# Mutating a minibinder against a Psychrobacter HicB family antitoxin

An exposed β-strand edge poses a mixed chemical problem. Its backbone offers hydrogen bonds to a partner strand, while the side chains around it may be hydrophobic or charged, and a binder has to accommodate them all in a single pose. The site considered here, where nonpolar residues lie among many acidic ones, belongs to a type II toxin-antitoxin system HicB family antitoxin from an unclassified Psychrobacter. The sequence used may represent one domain of the protein.

Target sequence: MTNKQHFSYKNYTGSIEYSTEDMCLFGKVQMIQDLVMYDGETLPELQMAFEAAVDEYLEMCVEENKCPNRPCSGSFNIRMPEELHRQCINEANILGLNLNKFINQCIDFYFYNKELKIGGVSKSMLE

Starting binder, 70 residues: GSGANYVRMRIDEDLNVVAEASPNFSSRLLSRALNELEERIERVEDPELKERLKRQLFSAWRKLSRRLAQ

Predicted starting complex, target first:
């Protein structure tokens, strides 16, 4: 089981950070355009503050008729250099995968290798 | 719930700084949020826009700071 250092609530992710200068915990809602920050003295207080911040953000979006950002939906747009894009398509076809599955496997291997700290191991996923 | 501390700041679609805070926000959270947004504003390439956003950030700081003094 990996060590998780983030809160999750209504598909939003919130960071958990500390300040030795202020002797407190703080964080921000990640992957949205708004800068939404919160703090607390304990992890339970910080979690409550994070969840309240998300609720307020969503409430503001309704009041302002704004479409809320959804940074943890599992879908997003990326832009690749043309050559890399072609290489990904070709490799996915060789492996019998659609592009979406191929990219997800590459990302899974990154996190797997990062956890094991094995240099040069990504070769096995791309063969 | 009551007692939760959060600050929300953004640069909206019209390129204006908007800031809101919970009823009981802390000065340390305000300072941290201002520093973070100032760093984002410093990365703006258009110098005229950057200066306008800095002025708006200062105005937001003054408005929220008055709430802390009450």
């Amino acid at each position: 089981m990996t060590n998780k250092q983030h809160f999750s609530y209504k598909n939003y992710t919130g960071s958990i950070e500390y300040s030795t200068e202020d002797m407190c915990l703080f964080g921000k809602v990640q992957m949205i355009q708004d800068l939404v920050m919160y703090d607390g003295e304990t992890l339970p207080e910080l979690q409550m503050a994070f969840e309240a911040a998300v609720d307020e953000y969503l409430e503001m979006c309704v009041e302002e008729n704004k479409c809320p950002n959804r940074p943890c939906s599992g879908s997003f747009n990326i832009r690749m250099p043309e050559e890399l894009h072609r290489q990904c398509i070709n490799e996915a076809n060789i492996l019998g995968l659609n592009l979406n599955k191929f990219i997800n496997q590459c990302i899974d291997f990154y996190f797997y290798n990062k956890e094991l700290k094995i240099g040069g191991v990504s070769k096995s996923m791309l063969e | 719930g009551s007692g939760a501390n959060y600050v929300r700041m953004r640069i909206d679609e019209d390129l204006n700084v908007v800031a809101e805070a919970s009823p009981n926000f802390s000065s340390r959270l305000l300072s941290r949020a201002l520093n973070e947004l100032e760093e984002r504003i410093e990365r703006v390439e258009d110098p005229e826009l950057k200066e306008r956003l800095k002025r708006q950030l200062f105005s937001a700081w003054r408005k929220l700071s008055r709430r802390l003094a009450q």

All structures and binding changes described here came from a computational model that assessed predicted interfaces, and none was measured.

In the starting design, the binder's first strand paired with the target through backbone hydrogen bonds from N5, V7 and M9 to target D39, M37 and L35, respectively. Binder Y6 and R8 reached toward a target helix, while the binder's first helix presented R28, L29, R32, E36 and R40 to the target's sheet and an adjoining loop. Each trial was made from, and compared with, the best design so far.

## Trial 1: R10Q+S26R

R10Q+S26R was predicted to weaken binding. On the binder's first strand, R10 had formed salt bridges with target D34 and E64, although it also lay near the like charge of K66. In a binder loop, S26 had hydrogen-bonded to target D39. The variant could not be placed with confidence, so its contacts were unknown. Glutamine cannot form salt bridges, and arginine may have been too large for the serine's place, but their effects could not be separated.

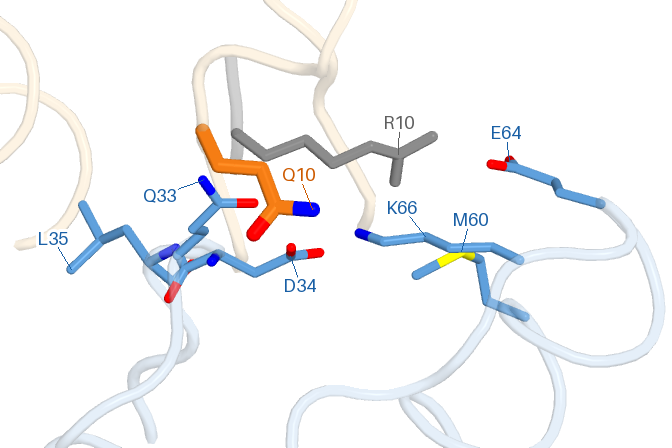
R10Q is overlaid on the earlier pose near target D34, E64 and K66, with the old side chain gray, the new one orange and target residues blue. These views use one predicted model apiece and draw its polar contacts as dashes; the description keeps to bonds found in a majority of the models.

## Trial 2: M9R

With M9R, the modelled interaction became much weaker. Binder M9 had contributed to strand pairing through a backbone hydrogen bond with target L35, and the variant had no reliable pose. Arginine could in principle make the same backbone bond, so the cost more plausibly came from placing a charge beside leucine or disturbing the binder's own packing.

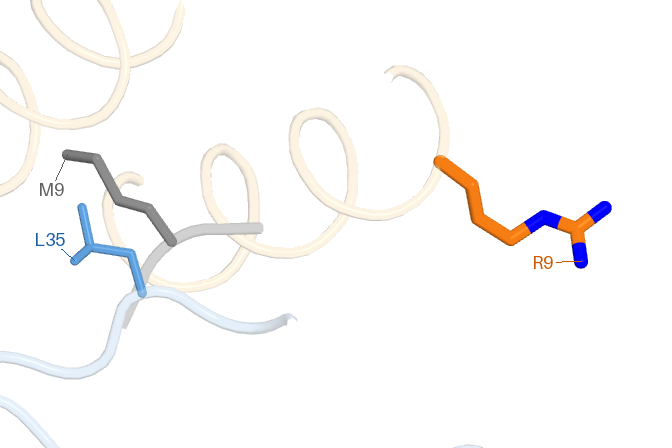
M9R is shown on the earlier design's pose beside target L35.

## Trial 3: L37F

L37F was predicted to strengthen binding. In the binder's first helix, L37 had only grazed target L35, whereas phenylalanine packed against it. The larger ring probably filled a hydrophobic gap, and the gain came despite loss of the salt bridge between binder R10 and target D34. L37F was carried forward.

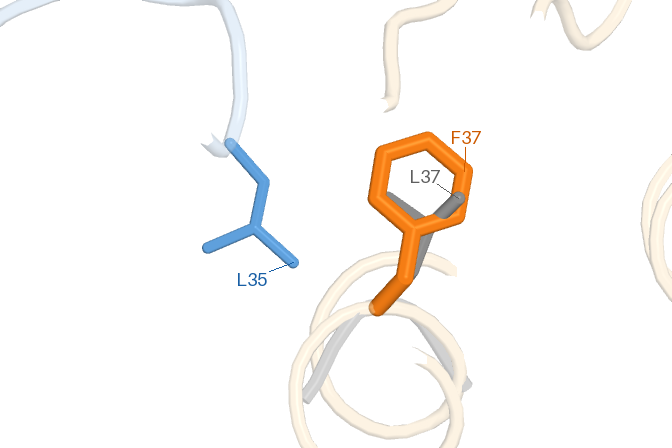
L37F is shown with target L35.

## Trial 4: N5R

N5R left predicted binding about the same. On the binder's first strand, arginine preserved the backbone hydrogen bond to target D39 and replaced the asparagine's additional hydrogen bond with packing on D39 and salt bridges to D39 and E41. The charges were complementary, but exposed ion pairs compete with water and may yield little net benefit. The mutation was not kept at this stage.

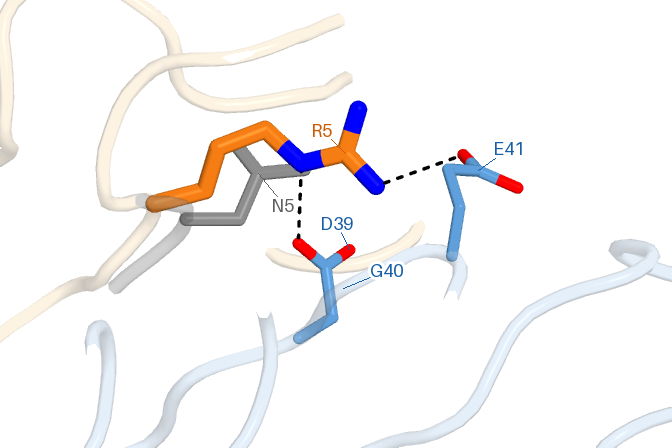
N5R is shown near target D39, G40 and E41, with the old binder overlaid on the new pose.

## Trial 5: L29D

L29D made the design less likely to bind, by the model. From the binder's first helix, L29 had packed against target M37, Y38 and D39. Aspartate held no persistent contact, and the binder adopted a different pose. Loss of hydrophobic packing, perhaps compounded by repulsion from D39, was a likely explanation.

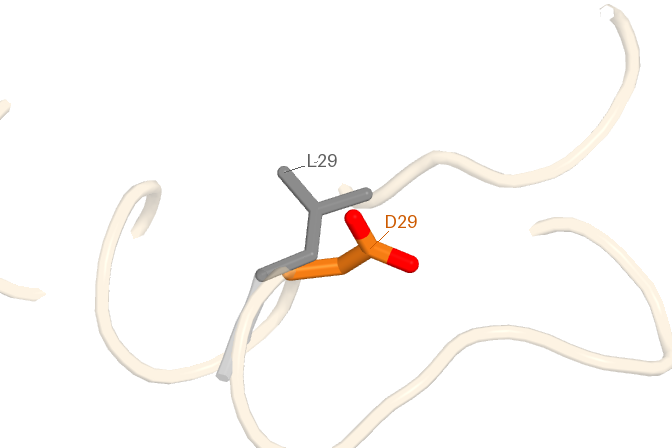
L29D is shown with the old binder overlaid on the new pose and no target residue near enough to draw.

## Trial 6: V44I

V44I produced no appreciable change in the modelled interaction. Neither valine nor isoleucine made steady contact with the target from this binder loop, consistent with a conservative substitution away from the interface. V44 was retained.

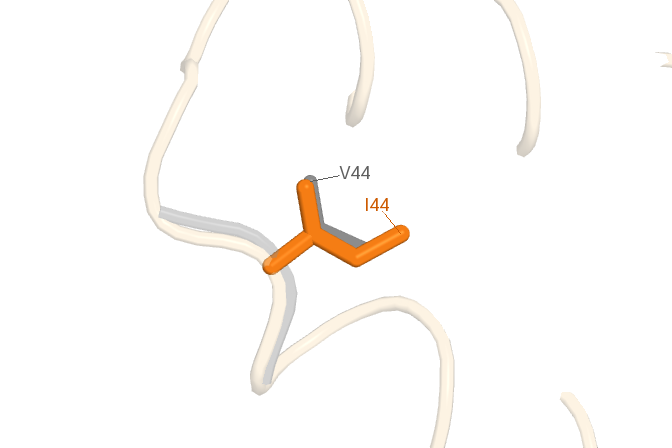
V44I is shown with the old binder laid onto the new pose and no target residue within drawing range.

## Trial 7: L29Q+R32M

L29Q+R32M was predicted to diminish binding sharply. Both positions lay in the binder's first helix. L29 had covered target M37, Y38 and D39, while R32 had hydrogen-bonded to S19, formed a salt bridge with D22 and packed on F26 and M37. The model found no dependable pose for the variant. The pair made a hydrophobic position polar and removed a charge that had matched the target, and either change could have contributed.

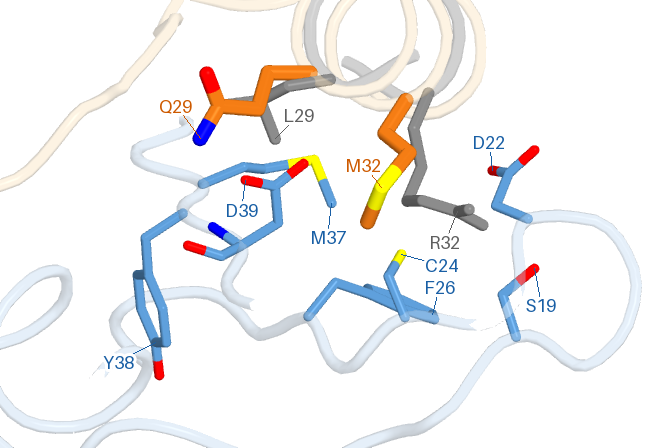
L29Q+R32M is overlaid on the earlier pose among target S19, D22, F26, M37 and D39.

## Trial 8: R32S+E36T

For R32S+E36T, the modelled interaction was far weaker. Serine at binder position 32 lost the arginine's contacts with target S19, D22 and F26 and scarcely reached M37. One helical turn along, threonine still packed on target L35 but lacked the glutamate's salt bridge with K28 and its contact with M37. Long charged side chains seemed to suit this surface, since they could lie across nonpolar residues and still reach an opposite charge, although neither mutation was tested alone.

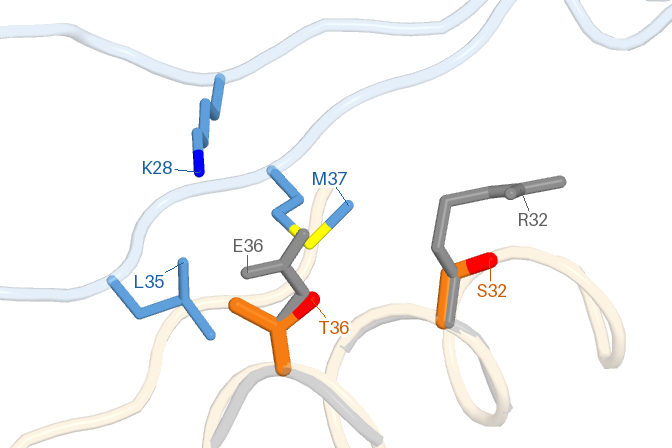
R32S+E36T is shown with target K28, L35 and M37, with the old binder overlaid on the new pose.

## Trial 9: N5R+S26T

N5R+S26T was predicted to boost binding. Binder R5 again kept the backbone bond to target D39 and formed salt bridges with D39 and E41. In the binder loop, T26 only brushed D39, to which serine had hydrogen-bonded. Because N5R alone had been neutral on the same background, the gain pointed to S26T or to the combination. Threonine may have steadied the loop or left D39 freer to engage arginine, but the contacts did not settle this. Both mutations were carried forward.

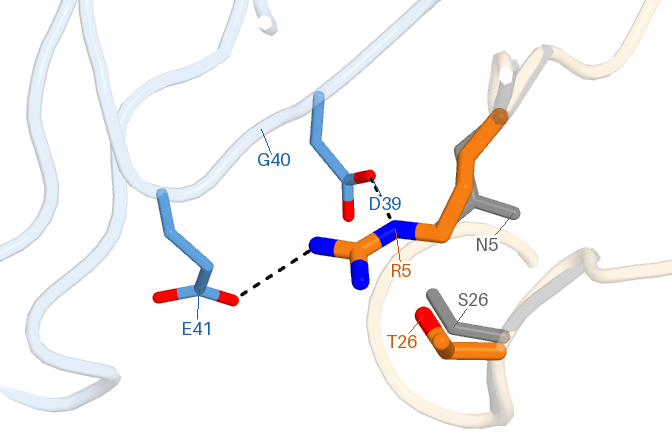
N5R+S26T is shown around target D39, G40 and E41.

## Trial 10: L34A

After L34A, the design was much less likely to bind, by the model. L34, in the binder's first helix, had made no lasting target contact, yet its replacement changed the pose and left alanine lightly touching target L35 and M37. The leucine may have supported the binder's own core and thereby positioned the helix.

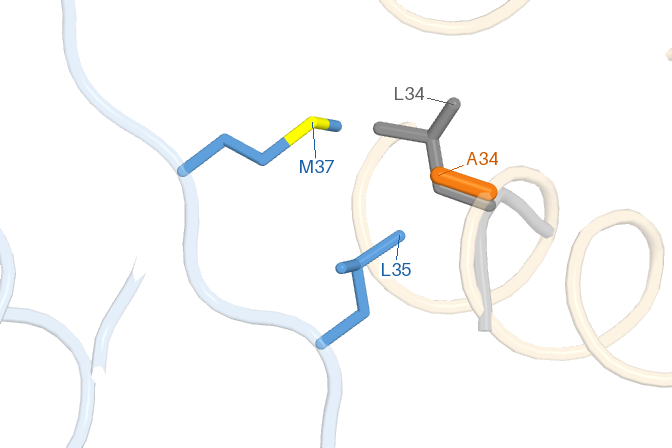
L34A is shown near target L35 and M37, with the old binder overlaid on the new pose.

## Trial 11: R5L+A33I

R5L+A33I weakened the modelled interaction. Binder L5 retained the backbone bond and packing with target D39 but lost the salt bridges to D39 and E41. In the first helix, I33 packed on target L35 and M37, which alanine had hardly reached, and binder R8 gained packing and a salt bridge with target D34. These additions did not yield a net benefit. Leucine may have been poorly suited to the acidic patch, or the branched isoleucine may have crowded the interface.

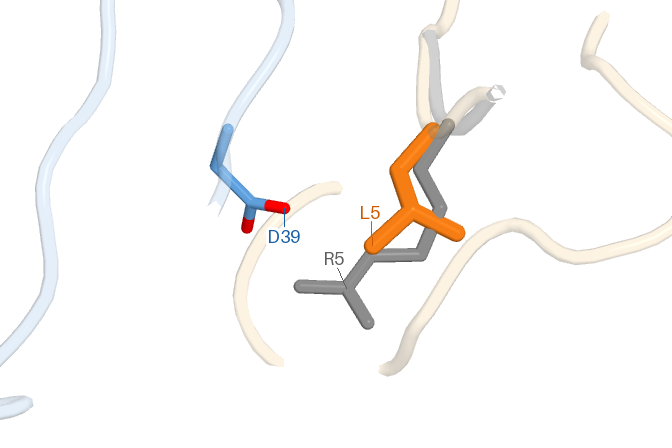
R5L is shown beside target D39, with the old binder overlaid on the new pose.

## Trial 12: N35A

Predicted binding was essentially unchanged by N35A. This position in the binder's first helix had no stable target contact with either side chain, and alanine's preference for helices brought no evident advantage. N35 was retained.

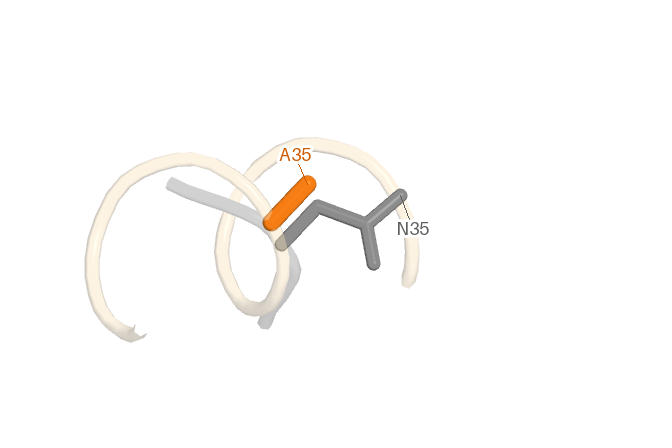
N35A is shown with no target residue close enough to draw.

## Trial 13: R10Q+R32E

R10Q+R32E was predicted to weaken binding greatly. Binder R10 had packed on target D34 and M60 and formed a salt bridge with E64, while R32 had paired with D22 and lain across F26 and M37. No trustworthy pose emerged. Glutamate at position 32 would be expected to repel D22, but R10Q had also appeared in an earlier unfavorable pair, so the charge reversal could not be held solely responsible.

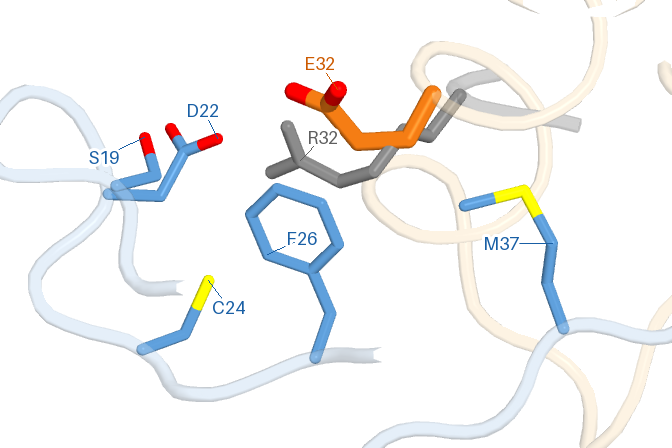
R32E is shown with target S19, D22, C24, F26 and M37.

## Trial 14: R8H+L29W

R8H+L29W markedly diminished predicted binding. On the binder's first strand, histidine kept the arginine's packing on target V36, lost M60, and gained contact with E56 and Y57 and a hydrogen bond to the A53 backbone. In the helix, W29 packed on target M37 and D39 and hydrogen-bonded to D39, but lost Y38. Elsewhere, binder Y6 lost target A52, M9 packed on L35, and R10 packed on K66 without the earlier close approach of their charges. These mixed changes did not readily explain so large a decline, though rigid rings may have fitted less well than the flexible chains they replaced.

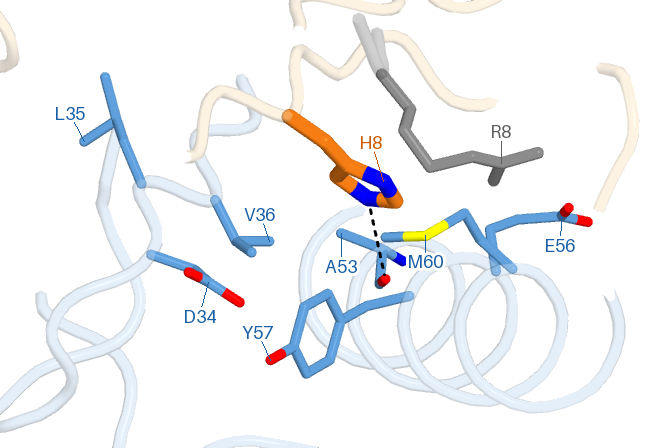
R8H is shown among target V36, A53, E56, Y57 and M60.

## Trial 15: A33P+F37W

With A33P+F37W, the design became far less likely to bind, by the model. Binder A33 had lain just within reach of target L35 and M37, and F37 had packed on L35. The variant's placement was too uncertain to assign contacts. Proline could have disrupted the first helix, and tryptophan could have exceeded the space that accommodated phenylalanine.

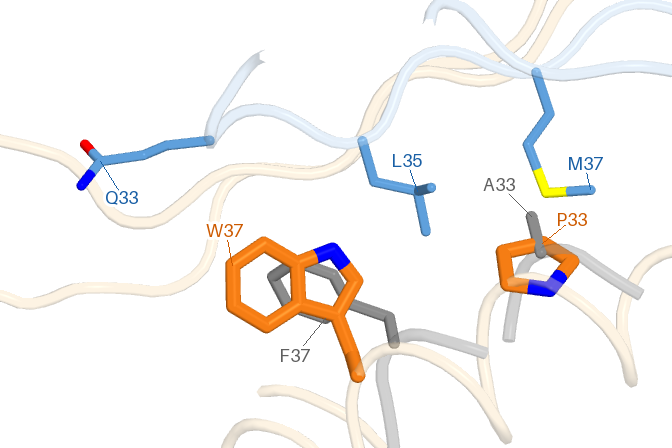
A33P+F37W is shown near target Q33, L35 and M37.

## Trial 16: L29N

L29N made the modelled interaction much weaker. Asparagine hydrogen-bonded to target D39 but gave up the leucine's packing on M37, Y38 and D39, while binder R8 gained contact with target Y57. Together with L29D, this suggested that a short polar side chain could not substitute for leucine's nonpolar surface, even when it found a hydrogen-bond partner.

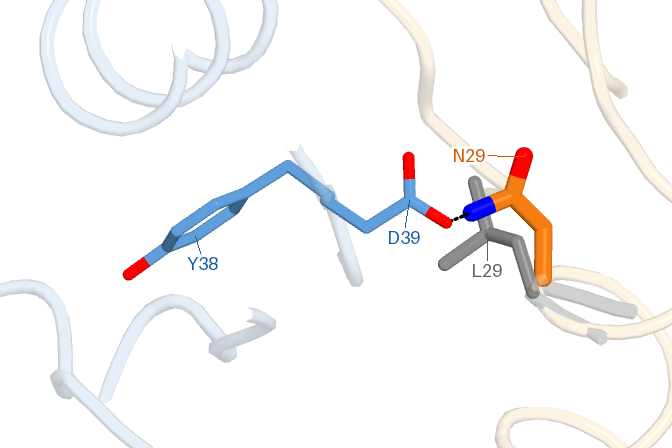
L29N is shown with target Y38 and D39, with the old binder overlaid on the new pose.

## Trial 17: E20V

E20V was predicted to strengthen binding. On the binder's second strand, glutamate had made no steady target contact, and valine only just reached target E56. Elsewhere, binder R8 gained packing on target D34, and both R8 and R10 formed salt bridges with it. The effect was probably indirect: valine favors β-strands, and removing a negative charge may have eased the approach to an acidic surface. E20V was kept.

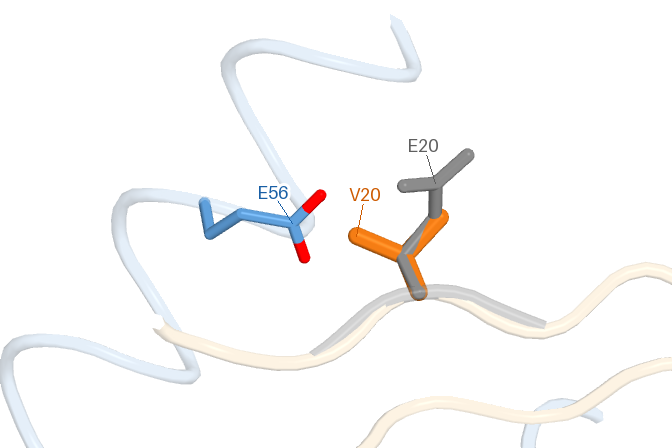
E20V is shown beside target E56.

## The resulting design

The best design overall carried N5R+E20V+S26T+L37F. It had a confidently modelled interface and was predicted to bind far more strongly than the starting design.

Final sequence: GSGARYVRMRIDEDLNVVAVASPNFTSRLLSRALNEFEERIERVEDPELKERLKRQLFSAWRKLSRRLAQ

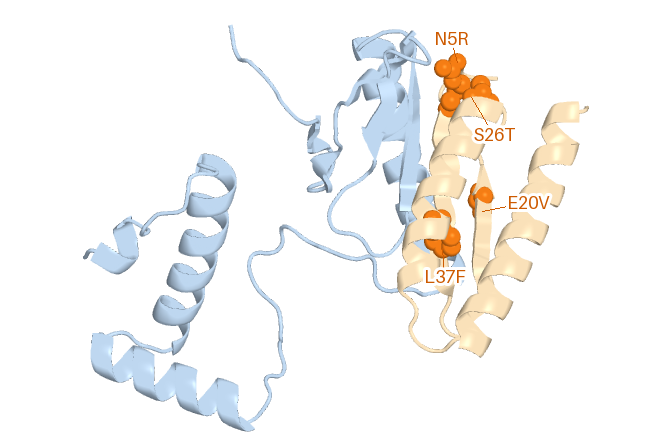
The whole complex is shown with the target pale blue, the binder pale orange and the side chains that differ from the start as orange spheres.

## What this target wants from a binder

The predictions favored a strand whose positions 5, 7 and 9 paired with the backbone of target D39, M37 and L35, with methionine preferred over arginine at 9. Binder Y6 lay against target Y38, A52, A53 and E56 throughout the final model's helix-facing patch, though it was never mutated. In the binder's helix, the model preferred leucine at 29 over target M37 and Y38 and phenylalanine at 37 against target L35, with L34 retained as a probable structural support.

Around these hydrophobic contacts, the favored design placed long, complementary charges: binder R32 at target D22, E36 at K28, R8 and R10 at D34, and R5 at D39 and E41. Evidence for these came mostly from paired mutations, and R5 helped only alongside T26. Valine was preferred to glutamate at binder position 20.

The predictions argued against short polar residues at 29, arginine at 9 and alanine at 34. Less certainly, they disfavored removing the charges at 10, 32 and 36, placing isoleucine or proline at 33, and introducing histidine at 8 or tryptophan at 29 or 37. Additional contacts alone were an unreliable guide to stronger predicted binding.